Student: The target is a bacterial NIPSNAP domain-containing protein: MGKLMSGPIVEIRDYTIEAEWLEAYRQWAEEIAAPWLKANLDVIDFWMDCGIDADVGGSAPNVSPNGQPNVCWIIRWASKEDRDKGFAAFGSSPEWQAIWAQHPNANAYLHMNARFMEAVG

The starting nanobody, numbered sequentially along its chain, is: QWQLVESGGGLVQAGGSLRLSCTASGFTFSDHDMGWYRQTAGNEREWVAFITTDGSTIYADSVKGRFTISRDNAKNTVYLQMNSLKPEDTAVYYCATGPGHLLLNLGPALYWGQGTPVTVSS

Tutor: All structures and outcomes here are computed predictions, and none is confirmed by experiment.

Student: How would you categorise the binder mutation Leu106 to Ile: affinity-enhancing, affinity-reducing or affinity-neutral?

Tutor: Affinity-neutral, as predicted. In CDR3, Leu106 rests against target Trp73 and Trp96 and makes a backbone hydrogen bond to Trp96. Isoleucine keeps all this and also reaches target Tyr15 and Trp100. Either aliphatic side chain seems to suit this aromatic patch. The starting design remains the current lead.

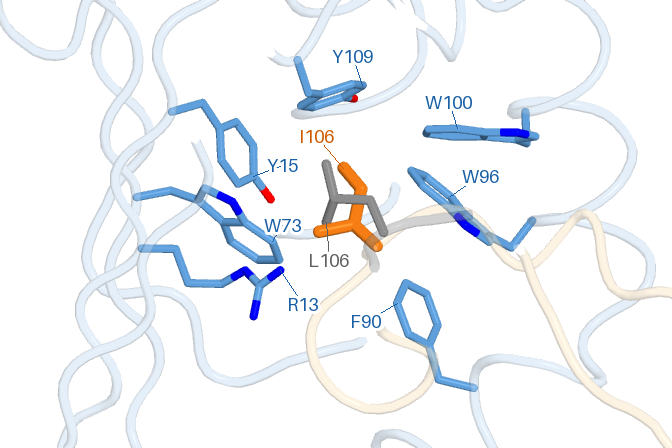
Leu106 to Ile, with the old side chain gray, the new one orange, and target residues including Tyr15, Trp73, Trp96 and Trp100 blue. Only one of the repeated predictions is pictured each time, with dashes for its possible hydrogen bonds; the text goes by what most predictions agree on, which may be fewer bonds.

Student: Would the Leu104 to Phe variant bind better or worse than the current lead?

Tutor: Neither; it is predicted to bind about the same, so leucine stays. This CDR3 leucine makes a backbone hydrogen bond to target Arg13 and lies against target Met112 and Ala114. The phenylalanine cannot be placed reliably, so contacts cannot explain the tie.

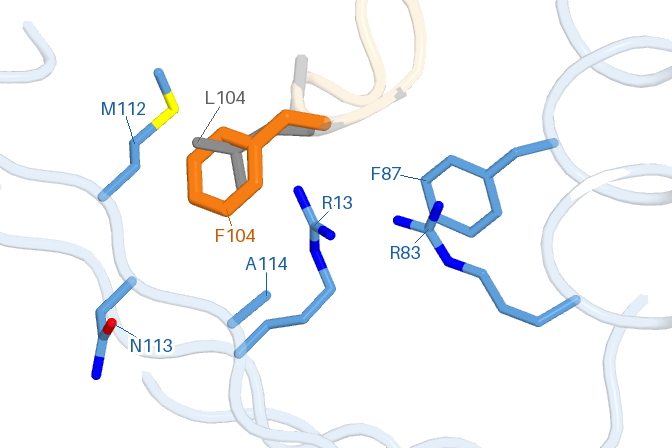
Leu104 to Phe, with target Arg13, Met112 and Ala114.

Student: What is your verdict on Gly98 to Phe: a help, a hindrance or neither?

Tutor: A large help to predicted binding. Gly98, in CDR3, has no stable target contact, whereas phenylalanine settles against target Gly91. That glycine leaves the helix backbone exposed, which probably gives the ring a surface to cover. Elsewhere, binder Trp112 gains contact with target Ser92, while binder Leu103 loses target Ala88. This variant becomes the current lead.

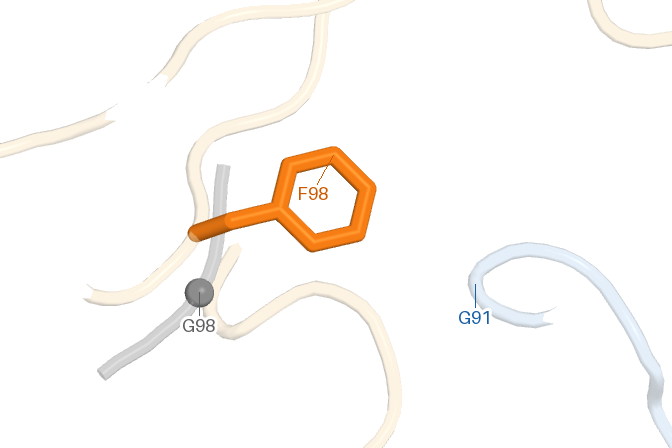
Gly98 to Phe beside target Gly91, with the old binder laid onto the new pose.

Student: Does Tyr59 to Gln enhance affinity, reduce it or leave it alone?

Tutor: It leaves predicted affinity about the same. Both residues at this CDR2 position only graze target Lys85, so little seems to depend on the ring. Binder Leu103 picks up target Phe87, but the current lead is unchanged.

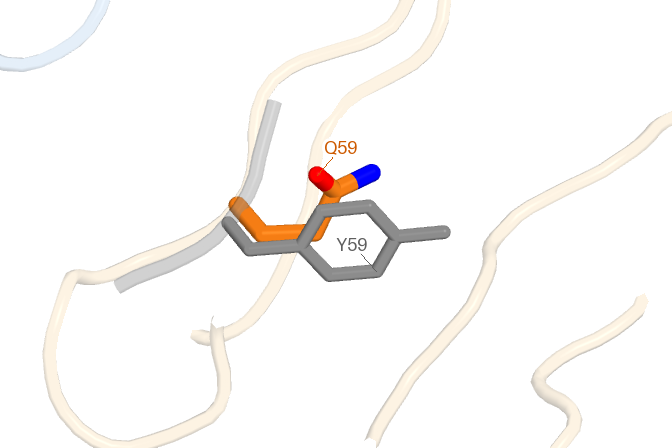
Tyr59 to Gln, with no target residue near enough to draw.

Student: Would the Leu106 to Arg variant bind better or worse?

Tutor: Far worse, in the prediction. Leucine sits among target Trp73, Phe87 and Trp96, while arginine's placement is uncertain. Since isoleucine is tolerated, the likely problem is putting a long, charged side chain into a hydrophobic patch. Leucine stays.

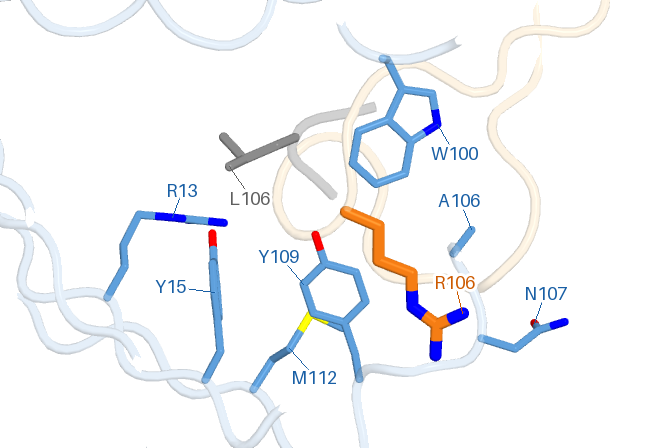
Leu106 to Arg, with target Arg13, Tyr15 and Trp100.

Student: Does Pro108 to Val help, hinder or do neither?

Tutor: It hinders modelled binding and is dropped. This CDR3 proline touches target Gln97 and Trp100; valine keeps only Trp100. The framework gains a contact from Glu44 to target Pro94 and a backbone hydrogen bond from Arg45 to target Ser92, apparently without compensating. Proline's rigidity may also support the loop.

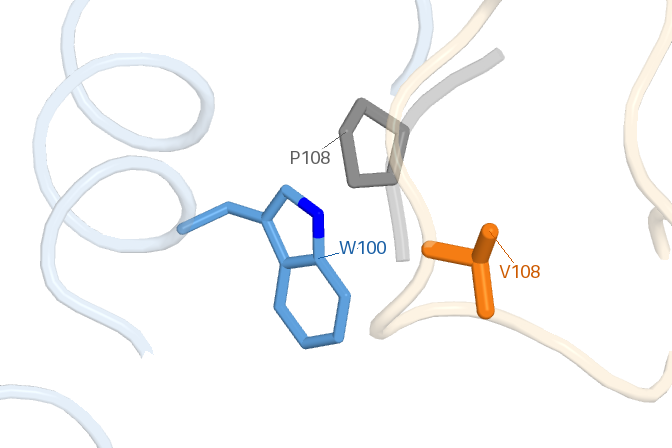
Pro108 to Val near target Trp100, with the old binder laid onto the new pose.

Student: Which category fits Ala109 to Tyr: enhancing, reducing or neutral?

Tutor: Affinity-reducing, as computed. This CDR3 alanine brushes target Gly91, and tyrosine merely brushes target Trp100 instead. Meanwhile, binder Phe50 loses target Ala88 and binder Phe98 loses Gly91. The added bulk may unsettle packing along the helix, and alanine is retained.

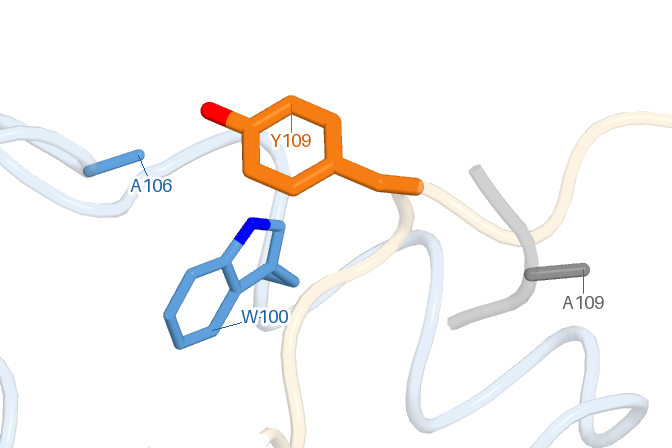
Ala109 to Tyr near target Trp100 and Ala106, with the old binder laid onto the new pose.

Student: Would Phe98 to His bind better or worse than the current lead?

Tutor: Worse, by prediction. Histidine does not hold phenylalanine's contact with target Gly91, and binder Phe50 and Pro108 lose target Ala88 and Gln97, respectively. A smaller, more polar ring seems less suited to covering the helix. Phe98 stays.

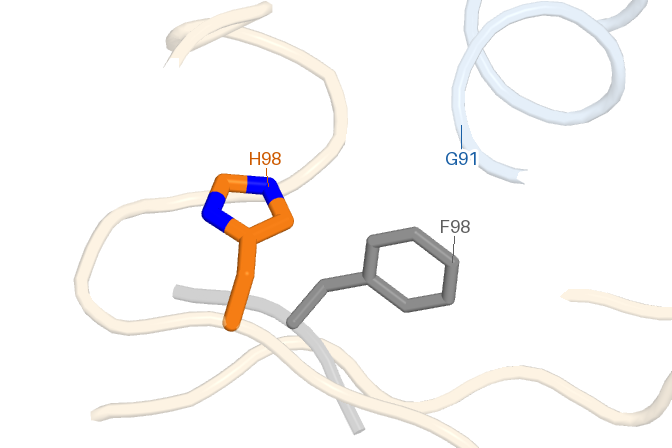
Phe98 to His, with target Gly91.

Student: Is Asn105 to Pro a help, a hindrance or neither?

Tutor: A predicted hindrance, so it is set aside. Asn105, in CDR3, lightly touches target Trp100 and Met112, while proline skims target Phe87. Such faint contacts explain little; proline may restrict the backbone unfavorably here.

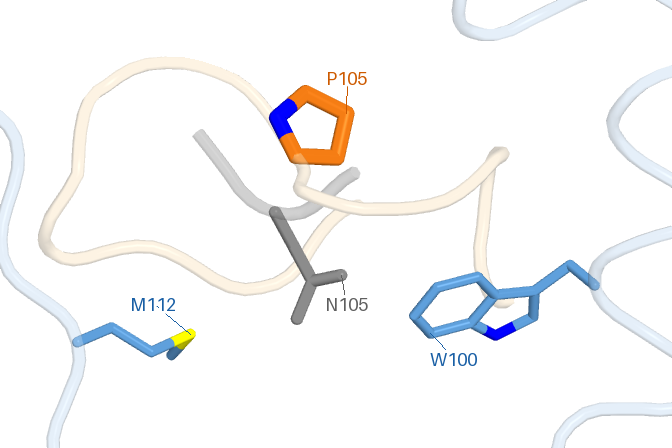
Asn105 to Pro, with target Trp100 and Met112.

Student: How would you categorise Asn105 to Thr?

Tutor: Affinity-neutral in the prediction for this step. Threonine replaces those light touches with firmer packing against target Met112, plausibly through its methyl group, but gains no clear advantage. The current lead keeps asparagine.

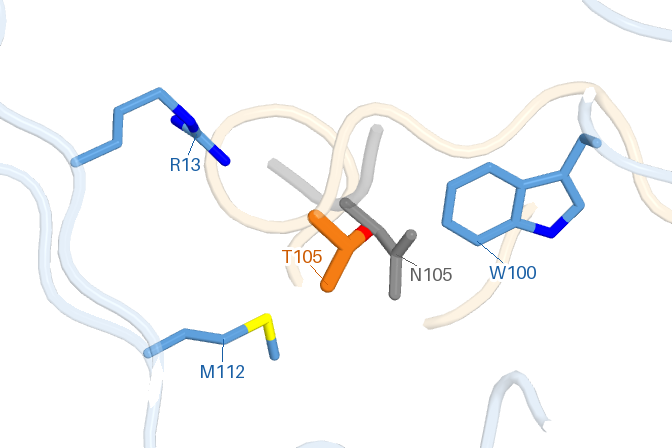
Asn105 to Thr, with target Arg13, Trp100 and Met112.

Student: Would the Tyr59 to Leu variant bind better or worse than the current lead?

Tutor: Neither; computed binding is about the same. Leucine grazes target Lys85 as tyrosine does, and binder Trp112 loses target Ser92 without evident cost. Aromatic, polar and aliphatic residues fare alike here, suggesting a peripheral position. Tyrosine stays.

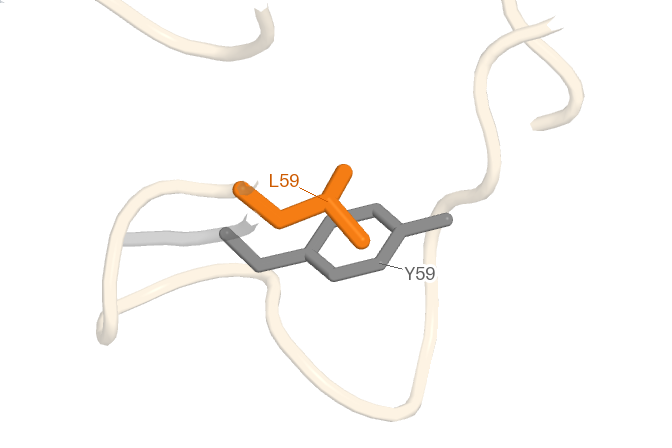
Tyr59 to Leu, with no target residue near enough to draw.

Student: What is your verdict on Leu102 to Phe?

Tutor: A large help to modelled binding. This CDR3 leucine has no consistent partner, but phenylalanine meets target Phe90, probably benefiting from packing between aromatic residues. In the framework, Tyr37 gains target Gly91, Glu44 gains target Pro94, and Arg45 forms a backbone hydrogen bond to target Ser92. Binder Pro108 loses target Gln97 and binder Trp112 loses Ser92, so the fit seems to shift more widely. The current lead now carries Phe98 and Phe102.

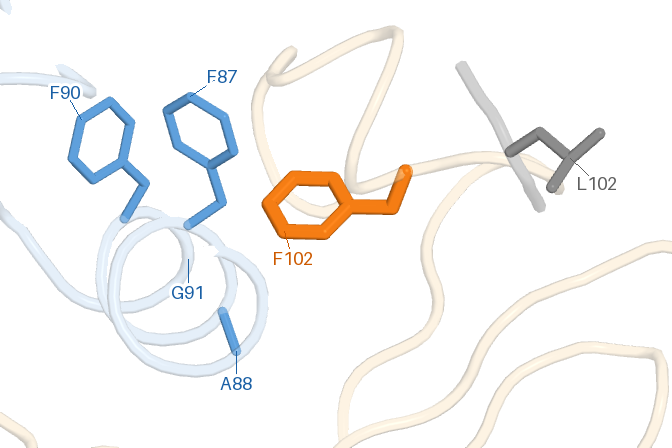
Leu102 to Phe near target Phe87, Ala88, Phe90 and Gly91, with the old binder laid onto the new pose.

Student: Is Leu104 to Met affinity-enhancing, reducing or neutral?

Tutor: It is expected to reduce affinity. Methionine keeps leucine's backbone hydrogen bond to target Arg13 and its packing against target Met112, Asn113 and Ala114, so the contacts do not explain the loss. Its more flexible chain might cost more to hold still. Leucine remains.

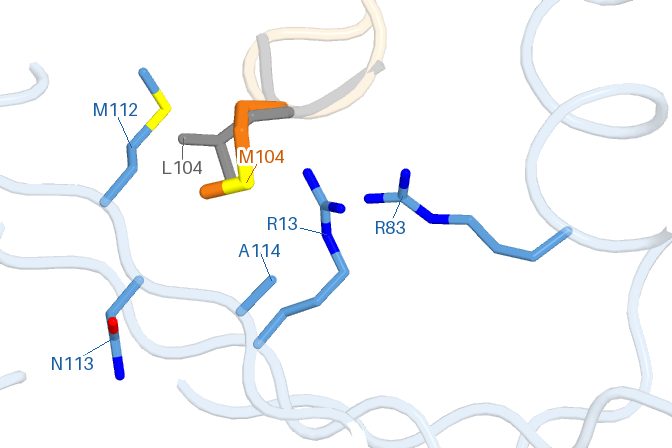
Leu104 to Met, with target Arg13, Met112, Asn113 and Ala114.

Student: Would Leu104 to Tyr bind better or worse?

Tutor: Far worse, as modelled, and it is not kept. Tyrosine retains the bond to target Arg13 but leaves target Met112, Asn113 and Ala114 for Phe116. Binder Leu103 and Leu106 lose their backbone hydrogen bonds to target Arg13 and Trp96, respectively, and binder Ile58 loses target Lys85. There are gains, including a backbone hydrogen bond between binder Ala109 and target Gly91, but the long, hydroxyl-tipped ring appears to disturb the loop's seating.

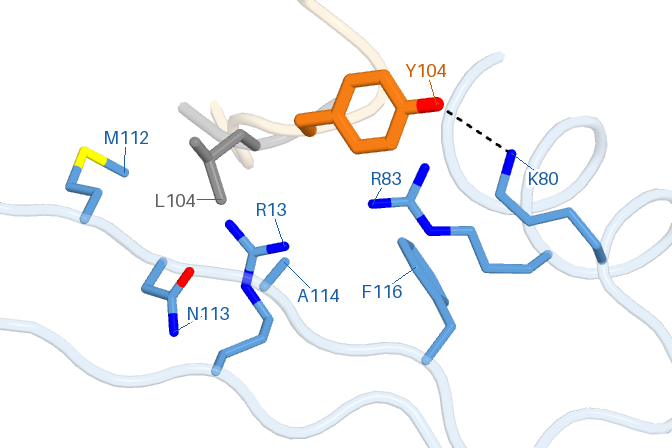
Leu104 to Tyr, with target Arg13, Met112, Ala114 and Phe116.

Student: Does Phe50 to Trp help, hinder or do neither?

Tutor: It hinders predicted binding. Phe50, in CDR2, lies against target Ala88, whereas tryptophan finds no lasting contact. Binder Trp47, Leu103 and Leu106 also lose target Ala89, Ala88 and Phe90, respectively. The larger ring probably does not fit so close to the helix. Phenylalanine stays.

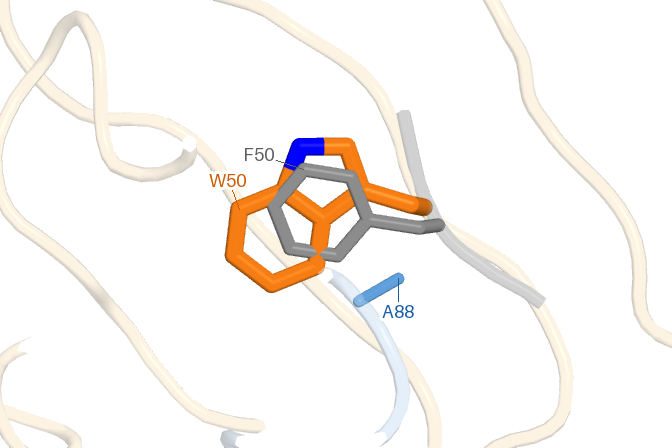
Phe50 to Trp, with target Ala88.

Student: Which category does Ser56 to Leu fall into?

Tutor: Affinity-neutral, by prediction. This CDR2 serine has no regular target contact, and leucine only just reaches target Asp84, whose charged side chain presumably offers it little. The current lead is unchanged.

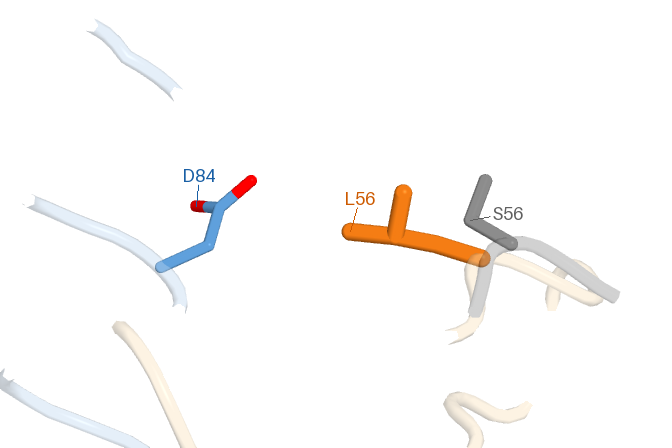
Ser56 to Leu, with target Asp84.

Student: With Phe98 and Phe102 in place, would Leu104 to Phe bind better or worse?

Tutor: Worse in this prediction, although it ties in the starting design. Phenylalanine keeps the bond to target Arg13 and the packing against target Met112, Asn113 and Ala114. Binder Phe102 gains target Gly91 and binder Trp112 gains target Ser92, but binder Leu103 loses its backbone hydrogen bond to Arg13. This version of the loop may accommodate a ring less readily. Leucine stays.

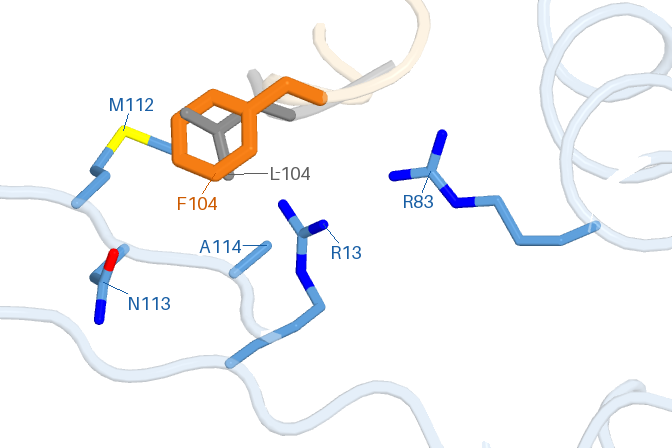
Leu104 to Phe, with target Arg13, Arg83, Met112, Asn113 and Ala114.

Student: And Asn105 to Thr on the current lead: a help, a hindrance or neither?

Tutor: A help to predicted binding, and it is carried forward. Both residues lie against target Met112, and binder Trp112 regains target Ser92. The local contacts do not explain why this step differs from the earlier tie; threonine's branched shape may suit the loop once Phe102 is present.

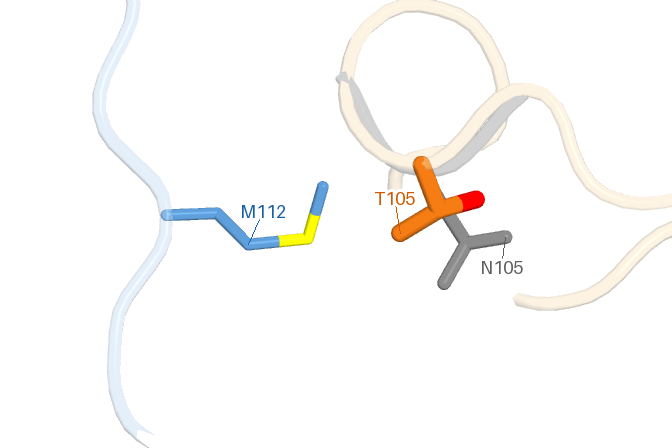
Asn105 to Thr, with target Met112.

Student: Which design comes out best overall?

Tutor: The one combining Gly98 to Phe, Leu102 to Phe and Asn105 to Thr. It is predicted to bind far better than the start, with a confidently modelled interface: QWQLVESGGGLVQAGGSLRLSCTASGFTFSDHDMGWYRQTAGNEREWVAFITTDGSTIYADSVKGRFTISRDNAKNTVYLQMNSLKPEDTAVYYCATFPGHFLLTLGPALYWGQGTPVTVSS

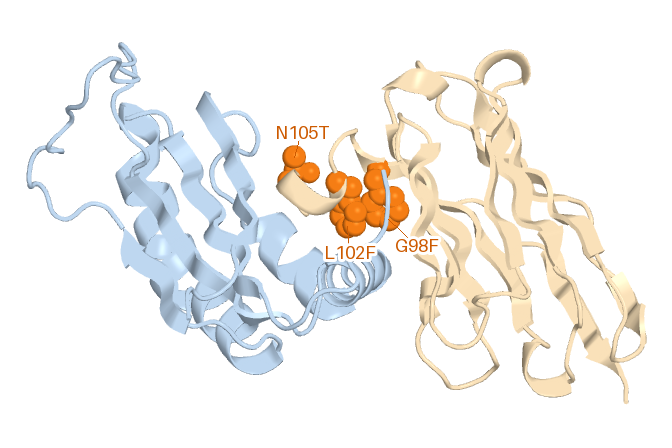
The whole final complex, with the target pale blue, the binder pale orange, and binder Phe98, Phe102 and Thr105 as orange spheres.

Student: What does this target want from a binder?

Tutor: The predictions favor a largely hydrophobic CDR3 with closely fitted side chains. Phenylalanines at binder positions 98 and 102 cover the target helix at Phe90 and Gly91. Binder Leu103 and Leu104 make backbone hydrogen bonds to target Arg13, with Leu104 lying along the target strand from Met112 to Ala114. Position 106 suits an aliphatic residue among the target's aromatic rings, and position 108 suits proline against target Trp100. Threonine is preferred at 105, though its advantage appears only with Phe102 present.

Outside that loop, binder Tyr37, Trp47 and Phe50 provide aromatic packing along target Ala88 to Ser92, while binder Asp61 and Lys64 form salt bridges with target Lys85 and Glu81, respectively. Of these, only Phe50 is varied, so the others' importance is inferred from the structure. Binder positions 56 and 59 are indifferent to the mutations tried.

The predictions weigh most heavily against arginine at binder position 106 and tyrosine at 104. They also disfavor methionine at 104, phenylalanine there once Phe98 and Phe102 are present, histidine at 98, proline at 105, valine at 108, and the extra bulk of tryptophan at 50 or tyrosine at 109. Larger side chains seem to pay off where they reach uncovered target surface from a position that otherwise has no lasting contact.